Interviewer: What surface of the target does the binder cover?

Designer: The target is a CheW-like domain-containing protein from Bradymonadaceae. The binder lies across a largely nonpolar patch formed by short helices, neighbouring strands and loops. Every structure and outcome here is computed, and none is an experimental measurement.

Interviewer: The target sequence is MELDVIRTRFGPLELAIELHEVSSVLDYGEGQGITLIDPAPRLGLRPLGGGHVGYVEPEFGPPLGIKIGEVHGFEKWTPANILSLPDWIANYLPDVLKGACGSDEKGEIVWLLDLRKLTEQG

The starting 94-residue minibinder is MKKIERADLKFQDEDGNIVILTLEIFEDKGRYALKTIVIDKDGNETSSAGDDLSKRKVKLYMSPLVNYFGVMYGPLVEVKAVNAKIIDEVLANQ

Folding the sequences together gives this model.
């Protein structure tokens, strides 16, 4: 089965967001009368500065937008391309990163964001 | 198991704080273990390990870990290594 993802650049991180988890992918400026959440603290990063960022509205939870940085497009991934990290590695990482994709040849790591965990209060 | 590689990776942030990630690789009869040791800016040590890995899995798990440490704790500024062929391959691909 294929997984459709939204690719973004969020500060120093390359991210992927599962398309089936979002209802909207939106432009790119200041908020649109919706509460916007900056995931940077949950990622261990300083808040993303102002400027032109995309955001997504999750399919679930309260009506809110999650800033995702610069949207680069859409990709299709296969399950074989996604590395689920064992607990003895994952314990060093933010809990809102649920996997990674990358190859030895490219060296670029793309982190799969867990929108559901991001929208949980605690 | 016999330790075959070790590297101490020093990451330094803009404030000069240092985090050290030590990677140790063990091997026995074609099976591998990876041990990680982290010393934080205050000198506190934690460790974690996985075993029964293929060589490919050792590289696959090290790569995202090293990548994230560079994001979280600042650029890699020093590597102290002993016989670190596999670890050097991972570092070259960052």
């Amino acid at each position: 089965m294929e997984l459709d993802v939204i690719r973004t650049r969020f500060g120093p991180l390359e991210l992927a967001i599962e398309l089936h988890e979002v209802s909207s992918v939106l432009d790119y400026g200041e908020g649109q009368g919706i509460t916007l959440i900056d995931p940077a603290p949950r990622l261990g990063l300083r808040p993303l500065g102002g400027g032109h960022v995309g955001y997504v509205e999750p399919e679930f939870g309260p009506p809110l937008g999650i800033k995702i940085g610069e949207v680069h497009g859409f990709e299709k991934w296969t399950p074989a391309n996604i590395l689920s990290l064992p607990d003895w590695i994952a314990n060093y990482l933010p809990d809102v990163l649920k996997g990674a994709c990358g190859s030895d040849e490219k060296g670029e790591i793309v982190w799969l964001l867990d929108l559901r965990k991001l929208t949980e209060q605690g | 198991m016999k330790k075959i590689e070790r590297a101490d990776l020093k990451f330094q942030d803009e404030d000069g704080n240092i985090v050290i990630l030590t990677l140790e690789i063990f091997e026995d009869k074609g099976r591998y273990a990876l041990k990680t040791i982290v010393i934080d800016k205050d000198g506190n040590e934690t460790s974690s390990a996985g075993d029964d890995l293929s060589k490919r899995k050792v590289k696959l798990y090290m790569s995202p870990l090293v990548n994230y440490f560079g994001v979280m704790y600042g650029p890699l500024v020093e590597v102290k290594a002993v016989n670190a062929k596999i670890i050097d391959e991972v570092l070259a691909n960052q």

How do they meet?

Designer: The binder's third and fourth strands rest on target Trp88 and Tyr92. Its first helix runs from target Leu83 past Trp111 to Leu13. Each variant mutates the binder and is compared with the reference, the best design so far.

Interviewer: Take Glu14→Asp + Ser48→Asn. Glu14 forms a salt bridge with target Arg46. Ser48 lies against target Trp88 and Tyr92, hydrogen-bonding to the Trp88 backbone. A gain or a loss for binding?

Designer: Seemingly a wash, as modelled. The shorter Asp14 has no lasting contact, while Asn48 keeps both rings and moves its hydrogen bond to Tyr92. The salt bridge may be dispensable. Neither mutation is kept.

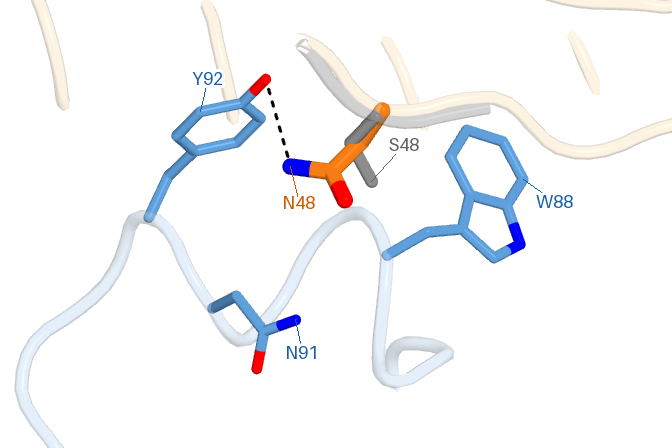
Ser48→Asn beside target Trp88, Asn91 and Tyr92, with the old side chain gray, the new one orange and target residues blue. Dashes in these pictures mark polar contacts in a single prediction; the text follows the consensus of the predictions, so the two can differ.

Interviewer: In the first helix, Tyr61 covers target Leu83, Pro86, Trp88 and Ile89, and Ser63 grazes target Ile109. Tighter or looser after Tyr61→Met + Ser63→Ile?

Designer: Neither is predicted. Met61 gives up Leu83, but binder Leu60 and Pro64 pick it up, perhaps compensating. Ile63 still only grazes Ile109, and binder Asn67 loses its hydrogen bond to target Trp111.

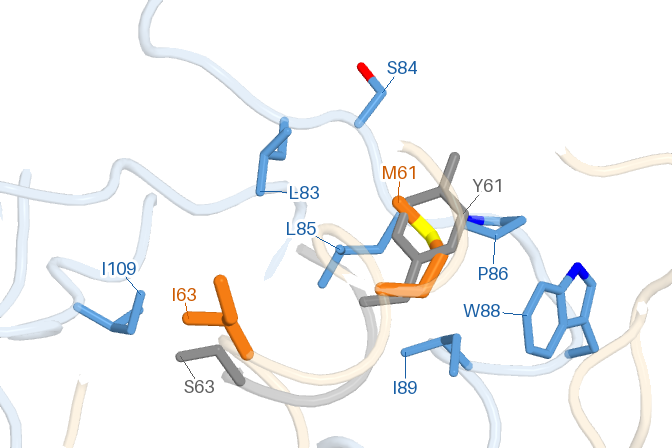
Tyr61→Met + Ser63→Ile with target Leu83, Pro86, Trp88, Ile89 and Ile109.

Interviewer: Leu34 rests on target Trp88, which Ala49 just brushes. Is Leu34→Asp + Ala49→Leu expected to enhance or reduce affinity?

Designer: It is expected to reduce it. Both positions keep those contacts, but binder Thr36 loses its hydrogen bond to target Tyr92. A carboxylate probably suits the tryptophan ring less than leucine does, though the mutations aren't separated. The starting design remains the reference.

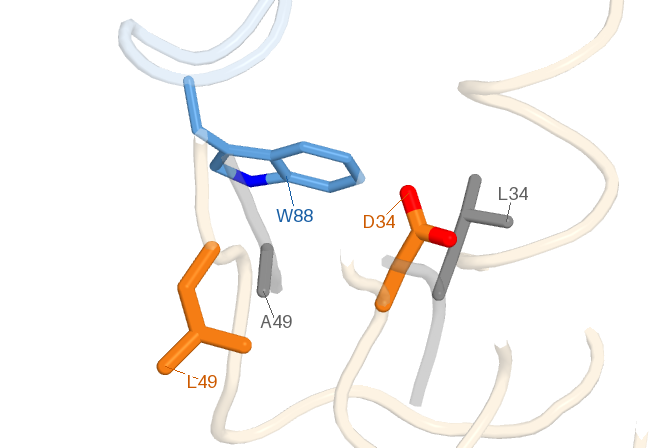
Leu34→Asp + Ala49→Leu beside target Trp88.

Interviewer: Thr36 touches and hydrogen-bonds to target Tyr92. Tyr68 contacts target Leu93, Pro94 and Trp111, and hydrogen-bonds to the target's Leu43 backbone. How does Thr36→Ile + Tyr68→Lys affect the favourability of binding?

Designer: Computed favourability drops sharply. Ile36 reaches target Trp88, Ile89 and Tyr92. Lys68 keeps only Leu93 and Pro94, and binder Asn67 lets go of target Ile109 and Trp111. I suspect the cost of putting a charge among nonpolar groups, but this pair alone can't establish that.

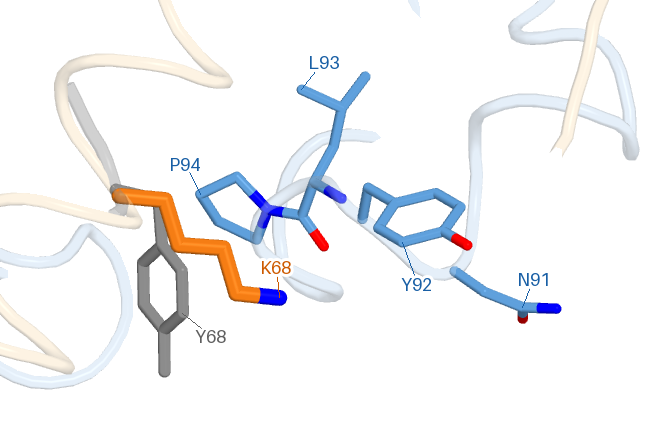
Tyr68→Lys near target Tyr92, Leu93 and Pro94, with the old binder laid onto the new pose.

Interviewer: Back to the tyrosine covering target Leu83, Pro86, Trp88 and Ile89. Is Tyr61→Phe a gain or a loss?

Designer: Apparently neither, in the prediction. Phenylalanine retains all four contacts, so the hydroxyl seems to add little. Together with the methionine variant, this suggests that nonpolar bulk is what counts here.

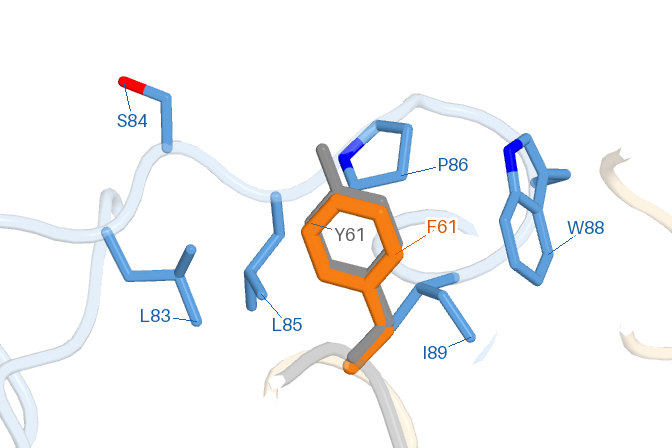
Tyr61→Phe among target Leu83, Pro86, Trp88 and Ile89.

Interviewer: Ile18, in the second strand, has no lasting contact with the target. Tighter or looser after Ile18→Val?

Designer: Neither, really, as computed. Valine makes no steady contact either, and removing one carbon away from the interface presumably disturbs little.

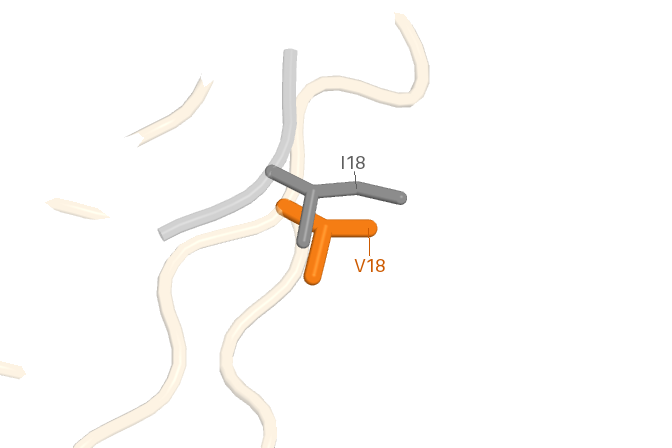
Ile18→Val, with no target residue close enough to draw.

Interviewer: Ser63 skims target Ile109, and Met72 leans on target Gly44. Should Ser63→Leu + Met72→Gln enhance or reduce affinity?

Designer: It is expected to do neither. Leu63 only brushes target Gly107 and Ile109, and Gln72 makes light contact with target Leu43 and Gly44. Both positions seem peripheral in this design.

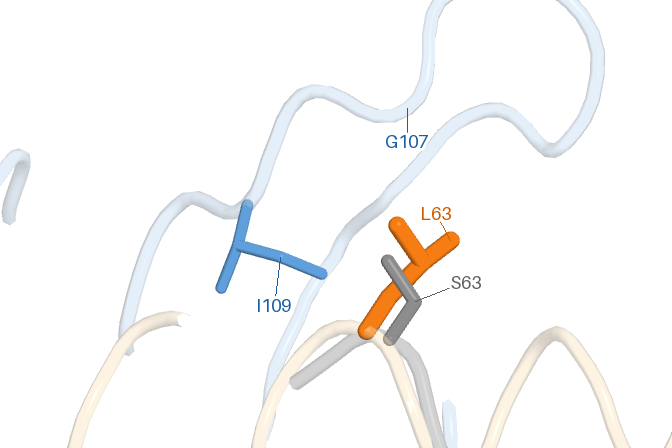
Ser63→Leu near target Gly107 and Ile109.

Interviewer: Now Tyr68→Met. The tyrosine sits against target Leu93, Pro94 and Trp111, with its hydrogen bond to the Leu43 backbone. What happens to the favourability of binding?

Designer: The predicted rise is large. Met68 gives up that bond, keeps the other three contacts and adds target Leu13 and Leu97. Binder Met72 shifts from target Gly44 to Pro94. A flexible, uncharged chain probably fits this greasy pocket better than a rigid ring. This single mutation is carried forward in the new reference.

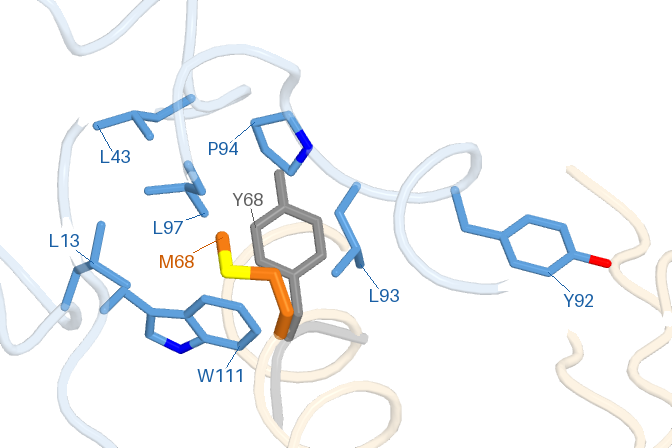
Tyr68→Met among target Leu13, Leu93, Pro94, Leu97 and Trp111.

Interviewer: On that reference, Ser63 still has only a glancing contact with target Ile109. Gain or loss from Ser63→His?

Designer: The model suggests a wash. Histidine settles more fully against Ile109, while binder Tyr61 loses target Leu83. Those changes may offset each other, or position 63 may simply matter little.

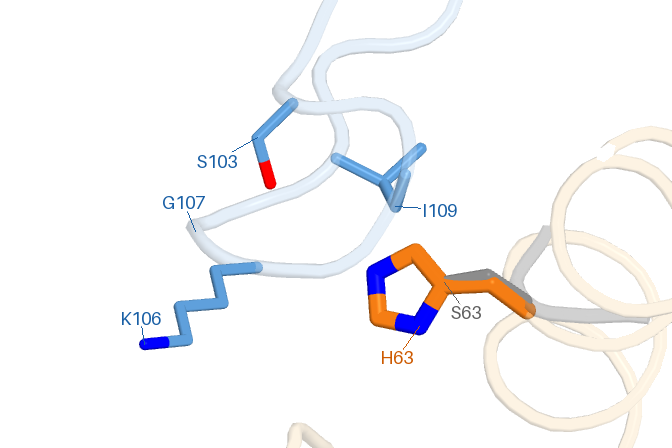
Ser63→His near target Ser103, Lys106, Gly107 and Ile109.

Interviewer: Ile37 grazes target Tyr92, and Asn93, in the binder's second helix, grazes target Lys106 and Gly107. Tighter or looser after Ile37→Leu + Asn93→His?

Designer: Predicted binding is about the same. The contacts stay faint, with His93 also brushing target Glu105. Neither side chain seems engaged enough to matter.

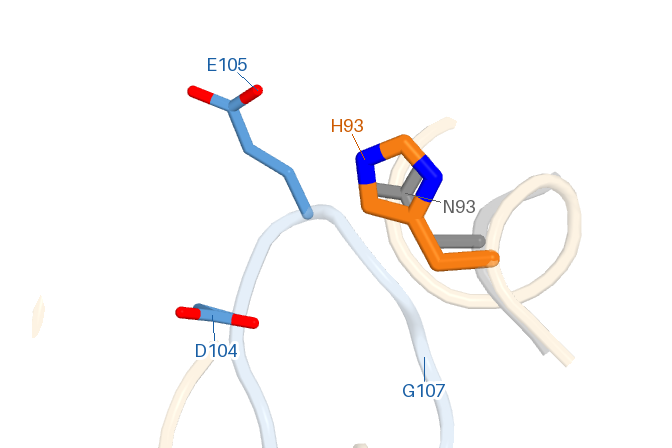
Asn93→His near target Asp104, Glu105 and Gly107.

Interviewer: And Ile37→Val alone, at that same light contact with target Tyr92? Affinity-enhancing or affinity-reducing?

Designer: Expected to be neither. Valine skims the ring just as isoleucine and leucine do, so these similar side chains appear interchangeable here.

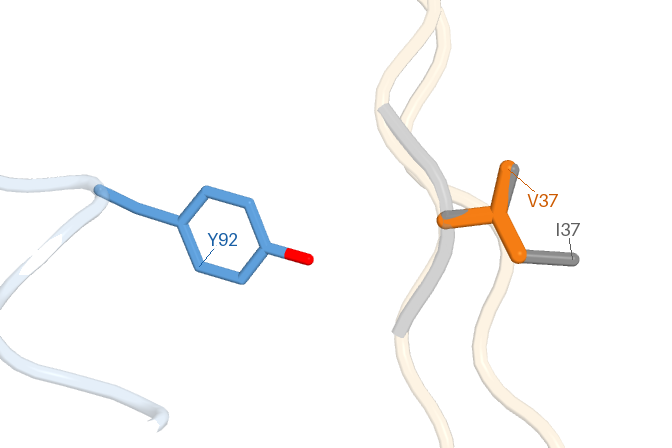
Ile37→Val beside target Tyr92.

Interviewer: Met68 is surrounded by target Leu13, Leu93, Pro94, Leu97 and Trp111. How does Met68→Glu affect the favourability of binding?

Designer: It falls steeply in the prediction, and the binder has no reliable placement, so I can't describe new contacts. Glutamate is close to methionine in size, which points to the cost of burying its charge. That also fits the lysine variant. Met68 stays.

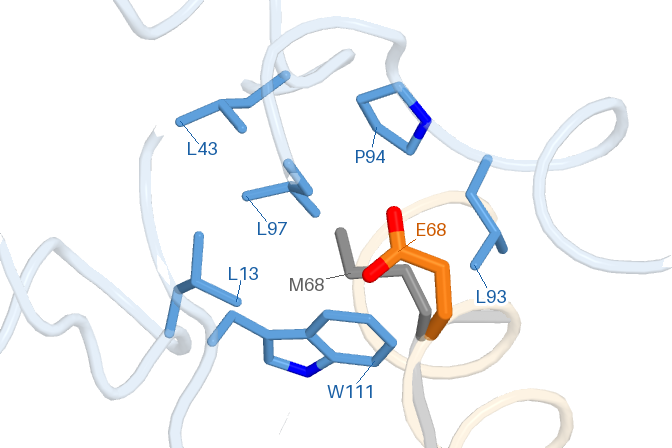
Met68→Glu laid onto the earlier design's pose, among target Leu13, Leu93, Pro94, Leu97 and Trp111.

Interviewer: Ser48 now touches target Trp88 and Tyr92 and hydrogen-bonds to both. Is Ser48→Asp a gain or a loss?

Designer: Seemingly neither, as computed. Asp48 keeps both ring contacts and a backbone hydrogen bond with Tyr92, but loses the other hydrogen bonds. As with asparagine, the serine's particular bonds look dispensable. This charge may be tolerated because water can still reach it.

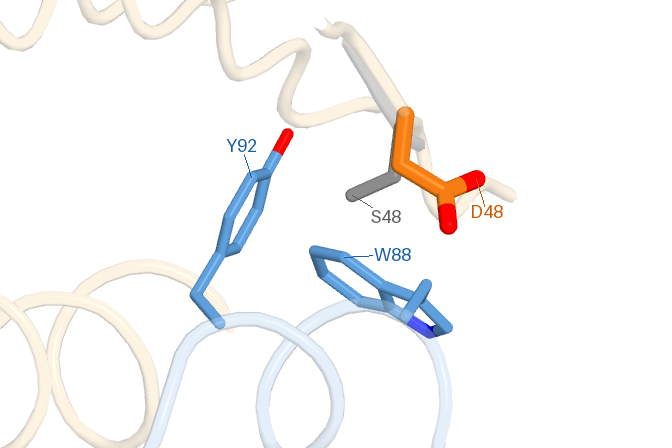
Ser48→Asp beside target Trp88 and Tyr92.

Interviewer: In the fourth strand, Ser47 lightly touches target Tyr92, and Gly50 does the same with target Trp88. Tighter or looser after Ser47→Trp + Gly50→Tyr?

Designer: Much looser, by prediction, and the complex can't be modelled with confidence. Two large rings replacing small residues could crowd the interface or distort the strand. I can't tell which mutation is responsible, and both are dropped.

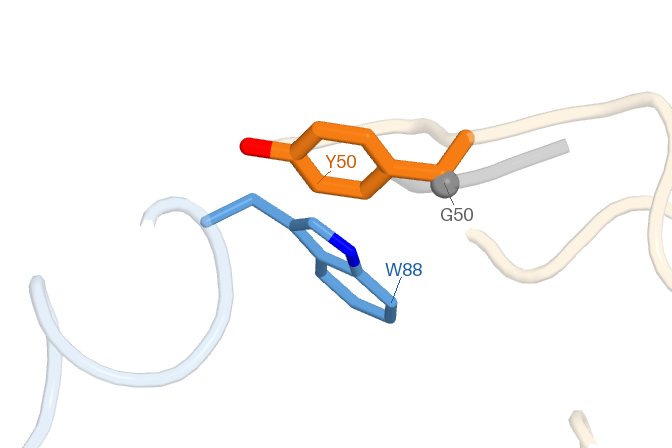
Gly50→Tyr near target Trp88.

Interviewer: Phe69 lies against target Tyr92 and Leu93, and Val71 against target Leu13. Is Phe69→Trp + Val71→Leu expected to enhance or reduce affinity?

Designer: A large reduction is expected. Trp69 keeps its partners and Leu71 adds target Pro12. However, binder Met68 loses target Leu13, and two polar links go: binder Asp15 to target Arg46, and binder Ser48 to target Tyr92. The extra bulk may unseat the helix, though neither mutation is examined alone. The reference stands.

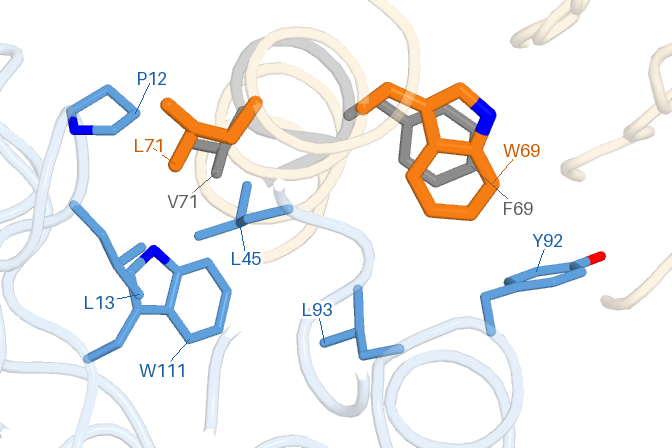
Phe69→Trp + Val71→Leu with target Pro12, Leu13, Tyr92, Leu93 and Trp111.

Interviewer: Ala49 makes only slight contact with target Trp88. What does Ala49→Trp do to the favourability of binding?

Designer: The computed value is essentially unaffected. Even tryptophan only brushes Trp88, so this side chain probably points away from the target. That tolerance makes Leu34→Asp the likelier cause of the earlier loss alongside Ala49→Leu.

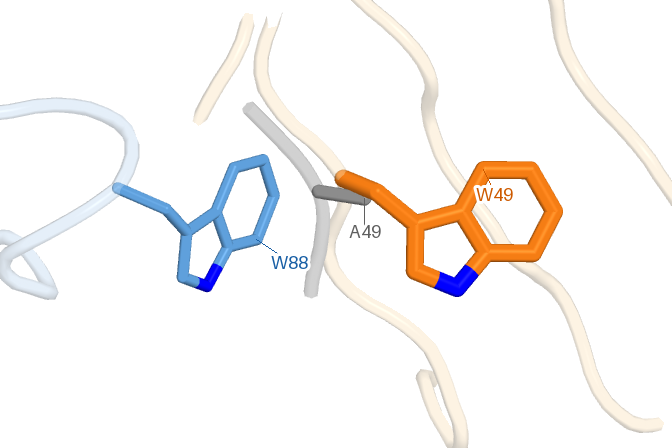
Ala49→Trp near target Trp88.

Interviewer: Thr36 touches target Tyr92 and hydrogen-bonds to it, while Pro64 contacts target Leu85 and Trp111. Is Thr36→Ile + Pro64→Ala a gain or a loss?

Designer: A predicted gain, and this becomes the reference. Ile36 trades its hydrogen bonds for contact with target Trp88, Ile89 and Tyr92. Binder Thr46 and Ser47 now hydrogen-bond to Tyr92, while binder Ser48 stops doing so and the Asp15 salt bridge disappears. Ala64 keeps only Trp111.

Isoleucine may cover the nonpolar patch better, and alanine may steady the helix, but the credit can't be divided. Ile36's presence here also supports Lys68 as the problem in their earlier pairing.

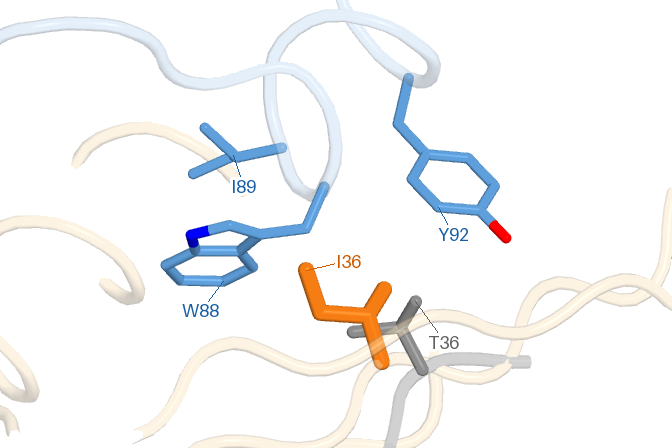
Thr36→Ile against target Trp88, Ile89 and Tyr92.

Interviewer: Which design comes out best overall?

Designer: That one, carrying Thr36→Ile + Pro64→Ala + Tyr68→Met. Its predicted binding is far better than the starting design's, and its interface is modelled with confidence.

Its sequence is MKKIERADLKFQDEDGNIVILTLEIFEDKGRYALKIIVIDKDGNETSSAGDDLSKRKVKLYMSALVNMFGVMYGPLVEVKAVNAKIIDEVLANQ

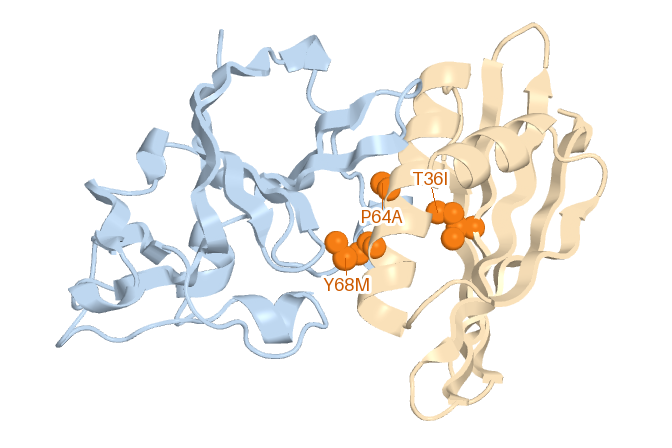
The whole final complex, with the target pale blue, the binder pale orange and side chains that differ from the start as orange spheres.

Interviewer: What does this target want from a binder?

Designer: The predictions favour nonpolar side chains on two neighbouring patches. The clearest preference is a flexible, uncharged methionine at binder position 68, among target Leu13, Leu93, Pro94 and Trp111. On the target's Trp88, Ile89 and Tyr92, they favour binder Leu34 and, at least when paired with Ala64, Ile36. Position 61 appears to need a sizeable hydrophobic residue, with tyrosine, phenylalanine and methionine all tolerated.

Binder Thr46, Ser47 and Ser48 supply hydrogen bonds alongside, although Ser48 can be replaced by other small polar residues. Binder positions 18, 37, 49, 63 and 93 accept the substitutions tried with little predicted effect.

The predictions argue against charge at binder position 68, and probably at 34. They also disfavour enlarging 47 and 50 together, or 69 and 71 together. A close nonpolar fit seems to count for more here than any single hydrogen bond or salt bridge.